# A nanobody on the helices and strand edge of VapC

The nanobody covers a patch of the ribonuclease VapC, from Pseudomonadota, made of helical surfaces and an adjoining strand. Exposed hydrophobic side chains lie there among charged residues and accessible backbone.

Target sequence: MVSGYLLDTNMLIAAIKGRSPVREKLETVDASQLLVSPIVLGELLTGVEKSQRRSSNRKRLLDVLTGLRMVDLQPEVAVLYGQVRAALESAGTPIGANDLWIAAHALSLEAVVVTDNEREFCRVSGLNVENWLV

Starting nanobody: QVQLVESGGGLVQAGGSLRLSCAASGYTDDIYSVGWFRQAPGKEREGVAAMQFETDFALYADSVKGRFTISRDKGKNTVYLQMDSLKPEDTATYYCAALTKHRSYYTKWQWGQGTQVTVSS

Computed backbone of the complex, before any changes:
Amino acid sequence: MVSGYLLDTNMLIAAIKGRSPVREKLETVDASQLLVSPIVLGELLTGVEKSQRRSSNRKRLLDVLTGLRMVDLQPEVAVLYGQVRAALESAGTPIGANDLWIAAHALSLEAVVVTDNEREFCRVSGLNVENWLV
Amino acid sequence: QVQLVESGGGLVQAGGSLRLSCAASGYTDDIYSVGWFRQAPGKEREGVAAMQFETDFALYADSVKGRFTISRDKGKNTVYLQMDSLKPEDTATYYCAALTKHRSYYTKWQWGQGTQVTVSS
Repeated sequence: MVSGYLLDTNMLIAAIKGRSPVREKLETVDASQLLVSPIVLGELLTGVEKSQRRSSNRKRLLDVLTGLRMVDLQPEVAVLYGQVRAALESAGTPIGANDLWIAAHALSLEAVVVTDNEREFCRVSGLNVENWLV
Repeated sequence: QVQLVESGGGLVQAGGSLRLSCAASGYTDDIYSVGWFRQAPGKEREGVAAMQFETDFALYADSVKGRFTISRDKGKNTVYLQMDSLKPEDTATYYCAALTKHRSYYTKWQWGQGTQVTVSS
């Protein structure tokens, strides 16, 4: 049984905008299984801080994030981060720094990463990946 | 089902303080998060503050950050909104809402009845 779905930034933005098919998936999944990492929150808040409509976008973000489960980065995530990073560098297939943290976080939670960047995330051994935009 | 009851609203002068309470009853073990929302006459309902129960992580709207504090008392199943340095633009009906298990993203909120806060100049 899947512990939850850890949504990356693009997927969460698509959810906020009500885009299909992520919209239909959100109708059926128990909201308590929809997880947000501090890494993804940081990326979303960066977008808010850069926006000309900062207060409006923060309100929208607040509304969305209060309906999702925030999950902390525990120290064990760093152990998985080191393991994953070393394996990817040895294979010559690095991924983006934030994506690496998201992957390690998902592994620690035994969660599915929900992303449209399947190519990079699928490089991570043992990681379950789904794309709710296809 | 979860039932939510807000209290603590009232009339206060600008610069004053109020503490709102949101008492939860029923299937309270299903509560995952609580948020405070507000709606002024002629305006859309907006999120003010929210707290995740597992982590105590809190997030605030820009308009209230630094002035409002969300907190909870686990033993009483009660969430509070401490509102300091109140401004006339904070005048609104304040609602608490809970996210509970076994709801989809679109049906996730259980709402209280609301409590009126009026801030005079």

Numbering runs sequentially along each chain, without an antibody scheme. All structures and outcomes here are computed, and none comes from an experiment. Each trial applies one or more swaps to the baseline, the best design up to that point.

## CDR1, CDR2 and their neighbours

Trial 1 combines Y32A, A50D and E54Y. The binder's Y32 lies against target S32 and R69, A50 meets T66, and E54 forms a salt bridge with R69. Predicted association is strongly disfavored relative to the baseline, and no reliable complex emerges. Losing both partners of R69 could be responsible, as could putting a charge at close-fitting position 50.

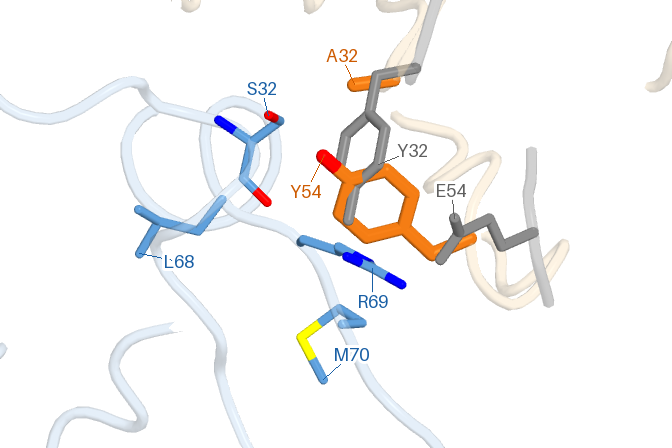
E54Y and Y32A overlaid on the earlier pose near target S32 and R69, with old side chains gray, new ones orange and target residues blue. Dashes in these pictures mark polar contacts in a single prediction; the text counts only contacts that most of the models share.

Trial 2 makes F57Y, at a ring that rests on target L41. The mutant is expected to bind far less avidly, and the model cannot place it with confidence. Only a hydroxyl is added, which suggests that this hydrophobic spot has no room or no hydrogen-bond partner for it.

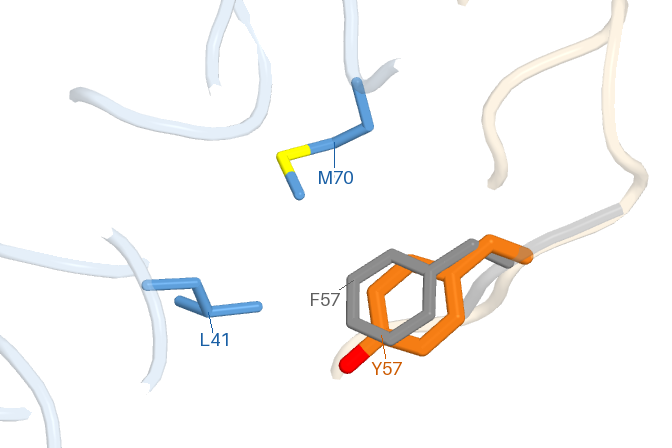
F57Y overlaid on the earlier pose, with target L41 and M70.

Trial 3 brings Y32V, L59V and Y106V. Y32 contacts target S32 and R69, L59 touches L62, and Y106 spreads over R23, L26 and E27. For predicted binding, the set is highly detrimental, leaving no dependable pose. Valine has less reach at all three sites, but this trial cannot apportion the blame.

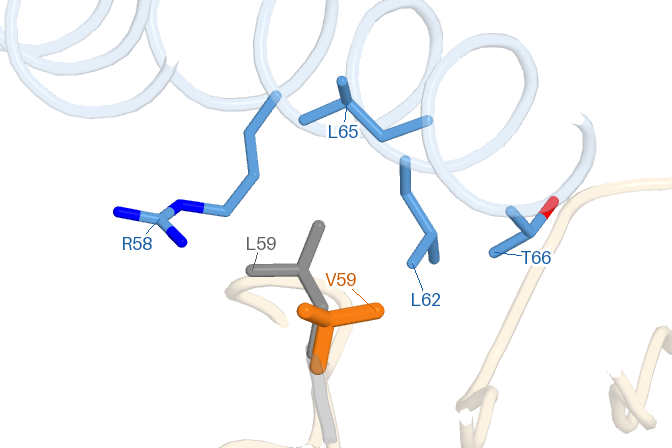
L59V overlaid on the earlier pose, with target R58, L62, L65 and T66.

## CDR3 and the surface around target E27

Trial 4 is R103G, at a residue whose backbone hydrogen-bonds to the backbone of target A31. In terms of predicted binding, the swap makes the binder far inferior, with no settled docking. The contacts do not explain this, since glycine can make the same bond; perhaps the loop becomes too flexible.

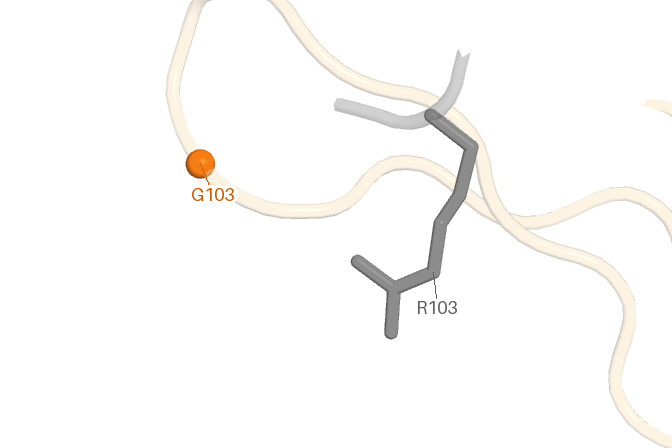
R103G overlaid on the earlier pose, with no target residue near enough to draw.

Trial 5 takes Y106V alone, replacing the ring that covers target R23, L26 and E27. The mutation severely compromises predicted affinity, and the pose becomes uncertain. This swap would therefore suffice to explain trial 3. Valine may fit poorly because it offers neither the ring's reach nor a polar group.

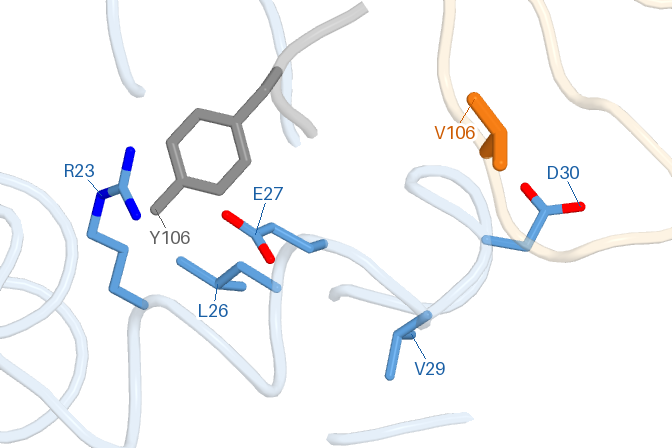
Y106V overlaid on the earlier pose, with target R23, L26 and E27.

Trial 6 makes Y32F, at the CDR1 ring beside target S32 and R69. Following the swap, modelled binding is essentially unaltered, and the baseline stays. Phenylalanine keeps both contacts and also reaches A31, so the hydroxyl appears dispensable.

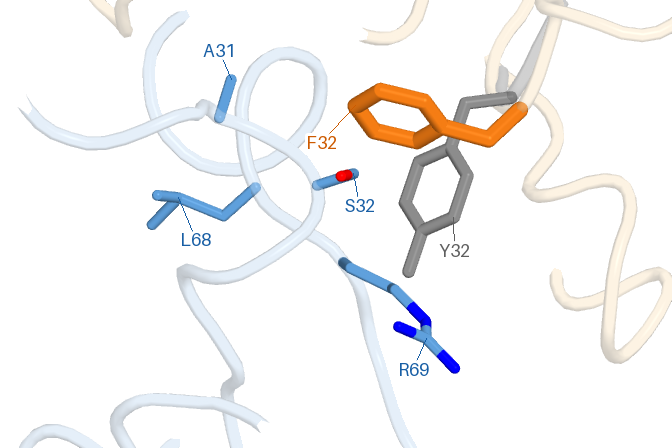
Y32F with target A31, S32 and R69.

Trial 7 joins Y32F to H102G and Y106S. Y32 meets target S32 and R69, the H102 backbone bonds to D30, and Y106 covers R23, L26 and E27. Predicted association is favored over the baseline, and all three swaps carry forward. G102 keeps the D30 bond, while S106 hydrogen-bonds to E27 through both side chain and backbone, and the binder's S104 bonds to E27 too. With Y32F neutral alone, the gain probably comes from the CDR3 pair. Serine can donate a side-chain hydrogen bond to the glutamate, which valine cannot.

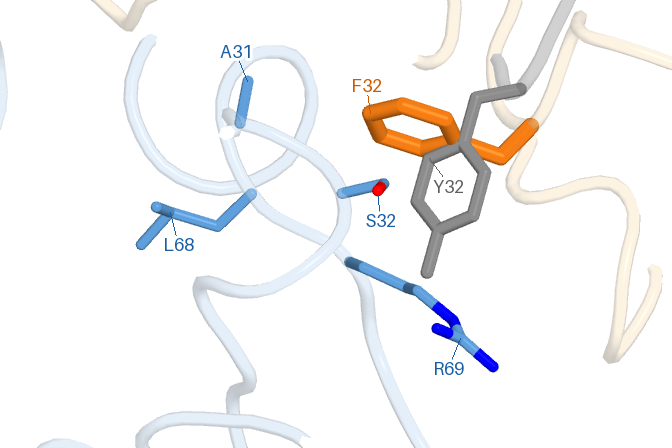
Y32F with target A31, S32, L68 and R69.

## The target strand and the adjacent helices

Trial 8 is T55V, at a CDR2 residue touching target D72. The mutant is predicted to bind more avidly and becomes the baseline. V55 now lies along M70, V71 and D72; exchanging a hydroxyl for a methyl likely suits this partly hydrophobic strand. Elsewhere, binder L99 reaches R69 and W109 reaches G67, while D62 loses its salt bridge to R54.

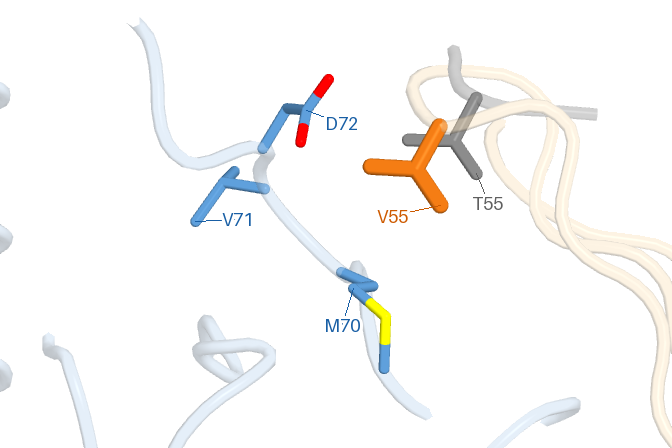
T55V with target M70, V71 and D72.

Trial 9 combines F32L, S33A and L99I. F32 contacts target S32 and R69, S33 hydrogen-bonds to the T66 backbone, and L99 touches A31 and G67 through R69. For predicted binding, the combination is detrimental. L32 loses R69, A33 only grazes T66, and I99 shifts to T66 and G67. Each change looks conservative, but together they seem to loosen the hold on the strand.

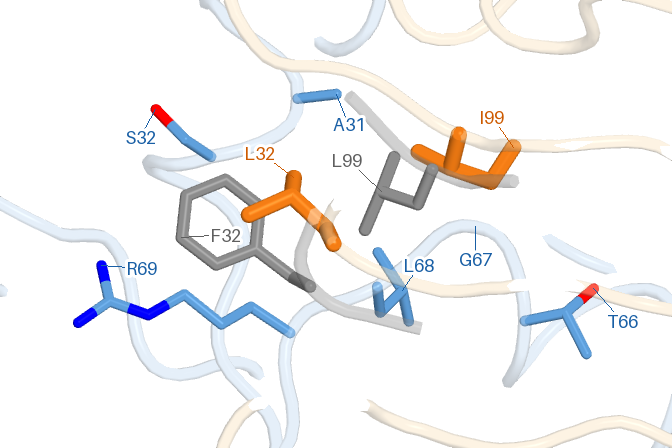
L99I and F32L with target A31, S32 and T66 through R69.

Trial 10 makes S33F, F57M and Y105L. S33 bonds to the target's T66 backbone, F57 rests on L41, and Y105 sits against L26 and L34. In terms of modelled binding, the result is far inferior, with no trustworthy complex. Crowding at position 33 or the loss of either original ring could account for it.

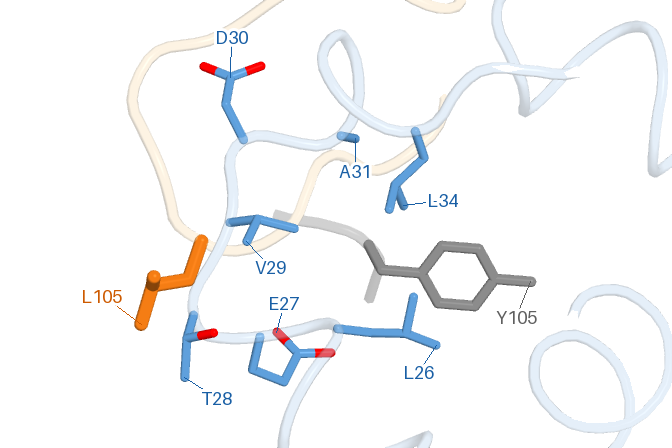
Y105L overlaid on the earlier pose, with target L26, E27 and L34.

Trial 11 is F57S, again at the contact with target L41. The mutation compromises predicted affinity. Serine makes no lasting contact, and the binder also loses hydrogen bonds from S33 to T66 and from Y60 to R58. Taken with F57Y, this suggests that the site wants a large, wholly nonpolar group that also helps seat its neighbours.

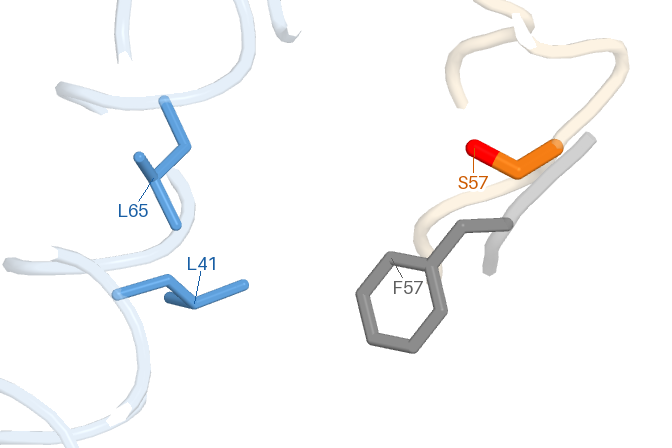
F57S with target L41 and L65.

Trial 12 brings V34K, F57L and L59F. V34 brushes target T66, F57 meets L41, and L59 nestles among R58, L61, L62 and L65. Following these swaps, computed binding is reduced. K34 has no steady partner and L57 only skims L41 and M70, while F59 reaches both but leaves R58 and L61. The same S33 and Y60 bonds disappear. Moving the ring from 57 to 59 apparently does not restore the fit, though the lysine may also contribute.

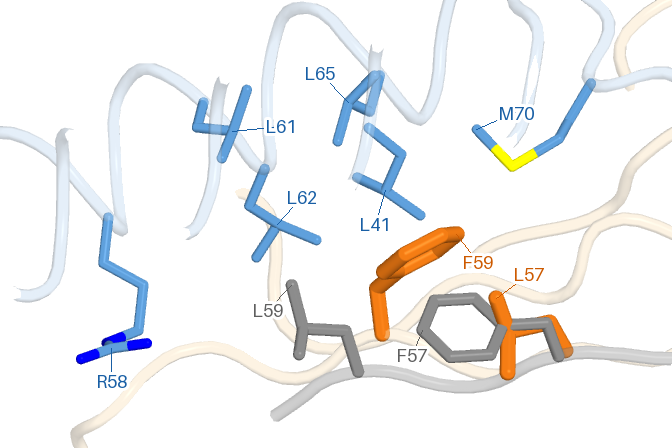
L59F and F57L with target L41, R58, L61, L62, L65 and M70.

## CDR3 and its supporting contacts

Trial 13 makes S104P, Y105M and S106L. Both serines hydrogen-bond to target E27, and Y105 contacts L26 and L34. Predicted association is disfavored relative to the baseline. P104 touches E27, M105 meets L26, L34 and L68, and L106 covers R23 through E27 much as tyrosine once did. The serines' hydrogen bonds are gone, however, and nonpolar contact seems a poor substitute.

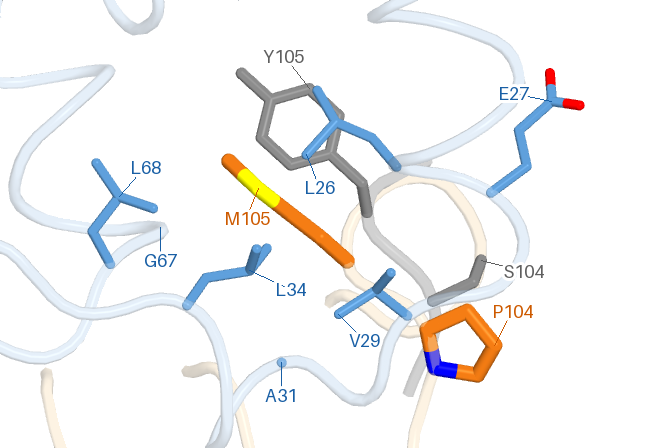
Y105M and S104P with target L26, E27, L34 and L68.

Trial 14 is W109I, at a ring lying over target D63, T66 and G67. The mutant is expected to bind more avidly, and the swap is kept. I109 hardly reaches G67, but binder F37 now contacts D63, and S33 settles against T66 and gains a bond to the L68 backbone. Although S106 loses its backbone bond to E27, removing the bulky ring plausibly lets the neighbouring residues sit closer.

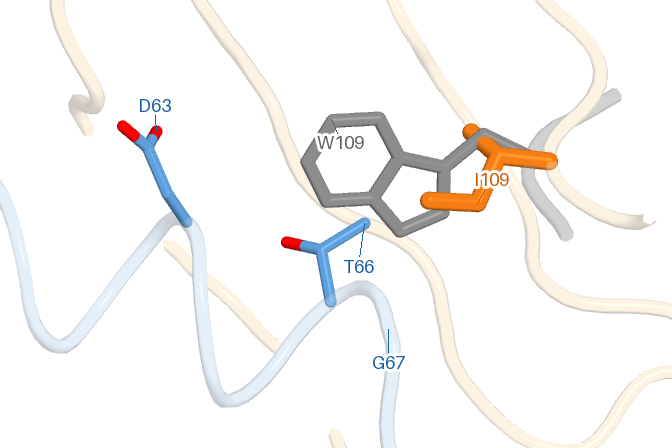
W109I with target D63, T66 and G67.

Trial 15 combines K101A, S104G and T107S. In this baseline K101 grazes target D30 and S32, S104 grazes E27 and V29, and T107 has no consistent contact. For predicted binding, the set is beneficial, and all three carry forward. A101 and S107 remain peripheral, but G104 makes a backbone-to-backbone bond with E27, as G102 does with A31. Y105 gains hydrogen bonds to E27 and the G67 backbone. Smaller side chains may let the loop lie closer, though no single swap can be credited.

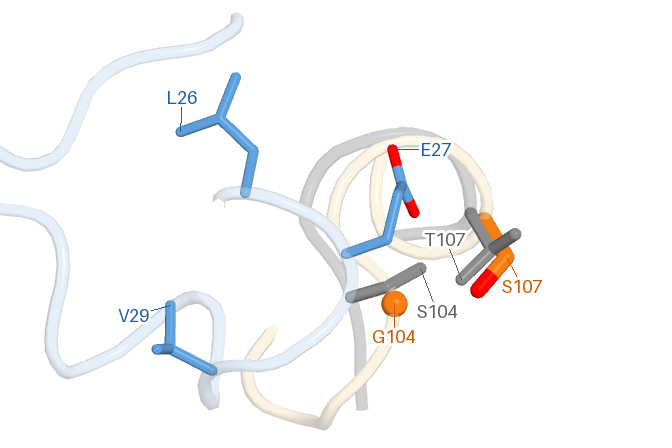
S104G and T107S with target L26, E27 and V29.

Trial 16 takes Y105L alone. The tyrosine contacts target L26, L34 and G67 and hydrogen-bonds to E27 and G67. In terms of predicted binding, the swap makes the binder inferior. Leucine finds no stable contact, and binder G102, G104 and S106 lose backbone bonds to A31 or E27. The long aromatic side chain probably anchors the whole loop.

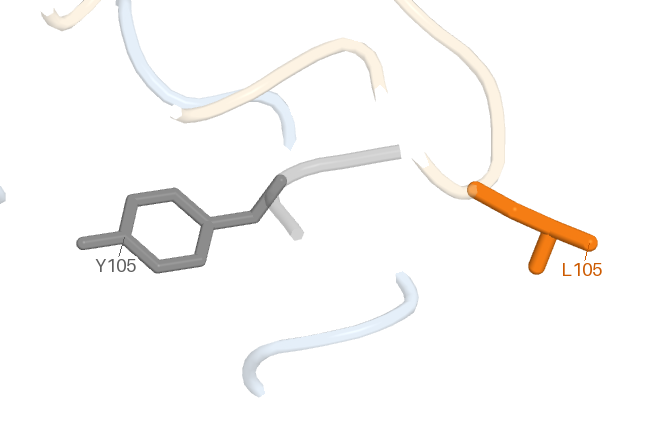
Y105L with the old binder overlaid on the new pose and no target residue near enough to draw.

Trial 17 makes S33K, L59G and S106Y. S33 bonds to the backbone of target T66 and L68, L59 sits among R58, L61, L62 and L65, and S106 bonds to E27. The mutations severely compromise predicted affinity, and no convincing pose remains. Lysine likely crowds the target backbone and glycine empties a hydrophobic contact, while tyrosine may no longer suit the remodelled loop. Their effects cannot be separated.

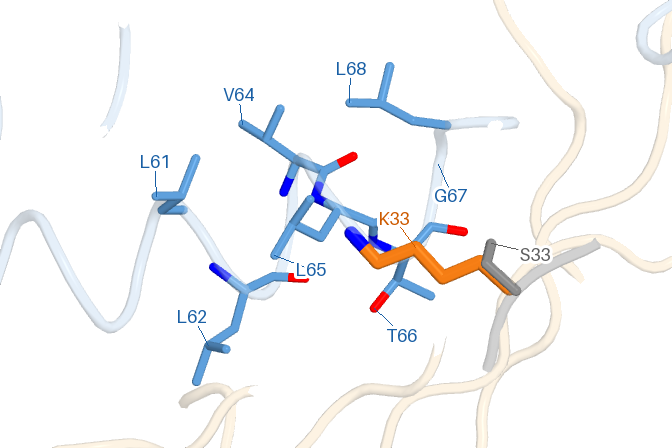
S33K overlaid on the earlier pose, with target L65, T66, G67 and L68.

## The interface as a whole

The best design is the one from trial 15, carrying Y32F, T55V, K101A, H102G, S104G, Y106S, T107S and W109I. It is predicted to bind far better than the start, with a confidently modelled interface.

Final nanobody: QVQLVESGGGLVQAGGSLRLSCAASGYTDDIFSVGWFRQAPGKEREGVAAMQFEVDFALYADSVKGRFTISRDKGKNTVYLQMDSLKPEDTATYYCAALTAGRGYSSKIQWGQGTQVTVSS

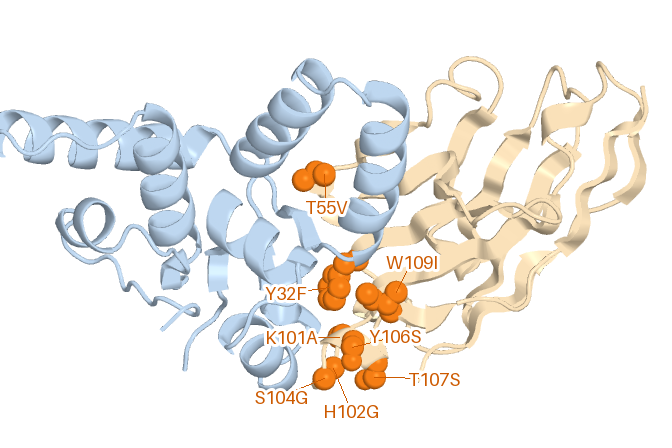
The final complex, with the target pale blue, the binder pale orange and side chains that differ from the start as orange spheres.

The predictions favor a few well-fitted anchors: binder F57 on target L41, Y105 against L26 and L34, and V55 along M70 to D72. Evidence from combined swaps also supports keeping L59 among the helical leucines, L99 by G67 and L68, a ring at 32 beside R69, and a small hydrogen-bond donor at 33.

Around target E27 through A31, they favor a CDR3 that presents its backbone, with glycines at 102 and 104, serine at 106 and R103 retained. Position 109 does better with isoleucine than tryptophan. The modelled salt bridges from binder E46 to K59, E54 to R69, and D62 to R54 and R58 complete the interface, though none is tested alone.

The changes to avoid are a hydroxyl or a small side chain at 57, glycine at 103, leucine at 105 and valine at 106. Bulk at 33 and shortening of L59 are also suspect, although they appear only alongside other swaps.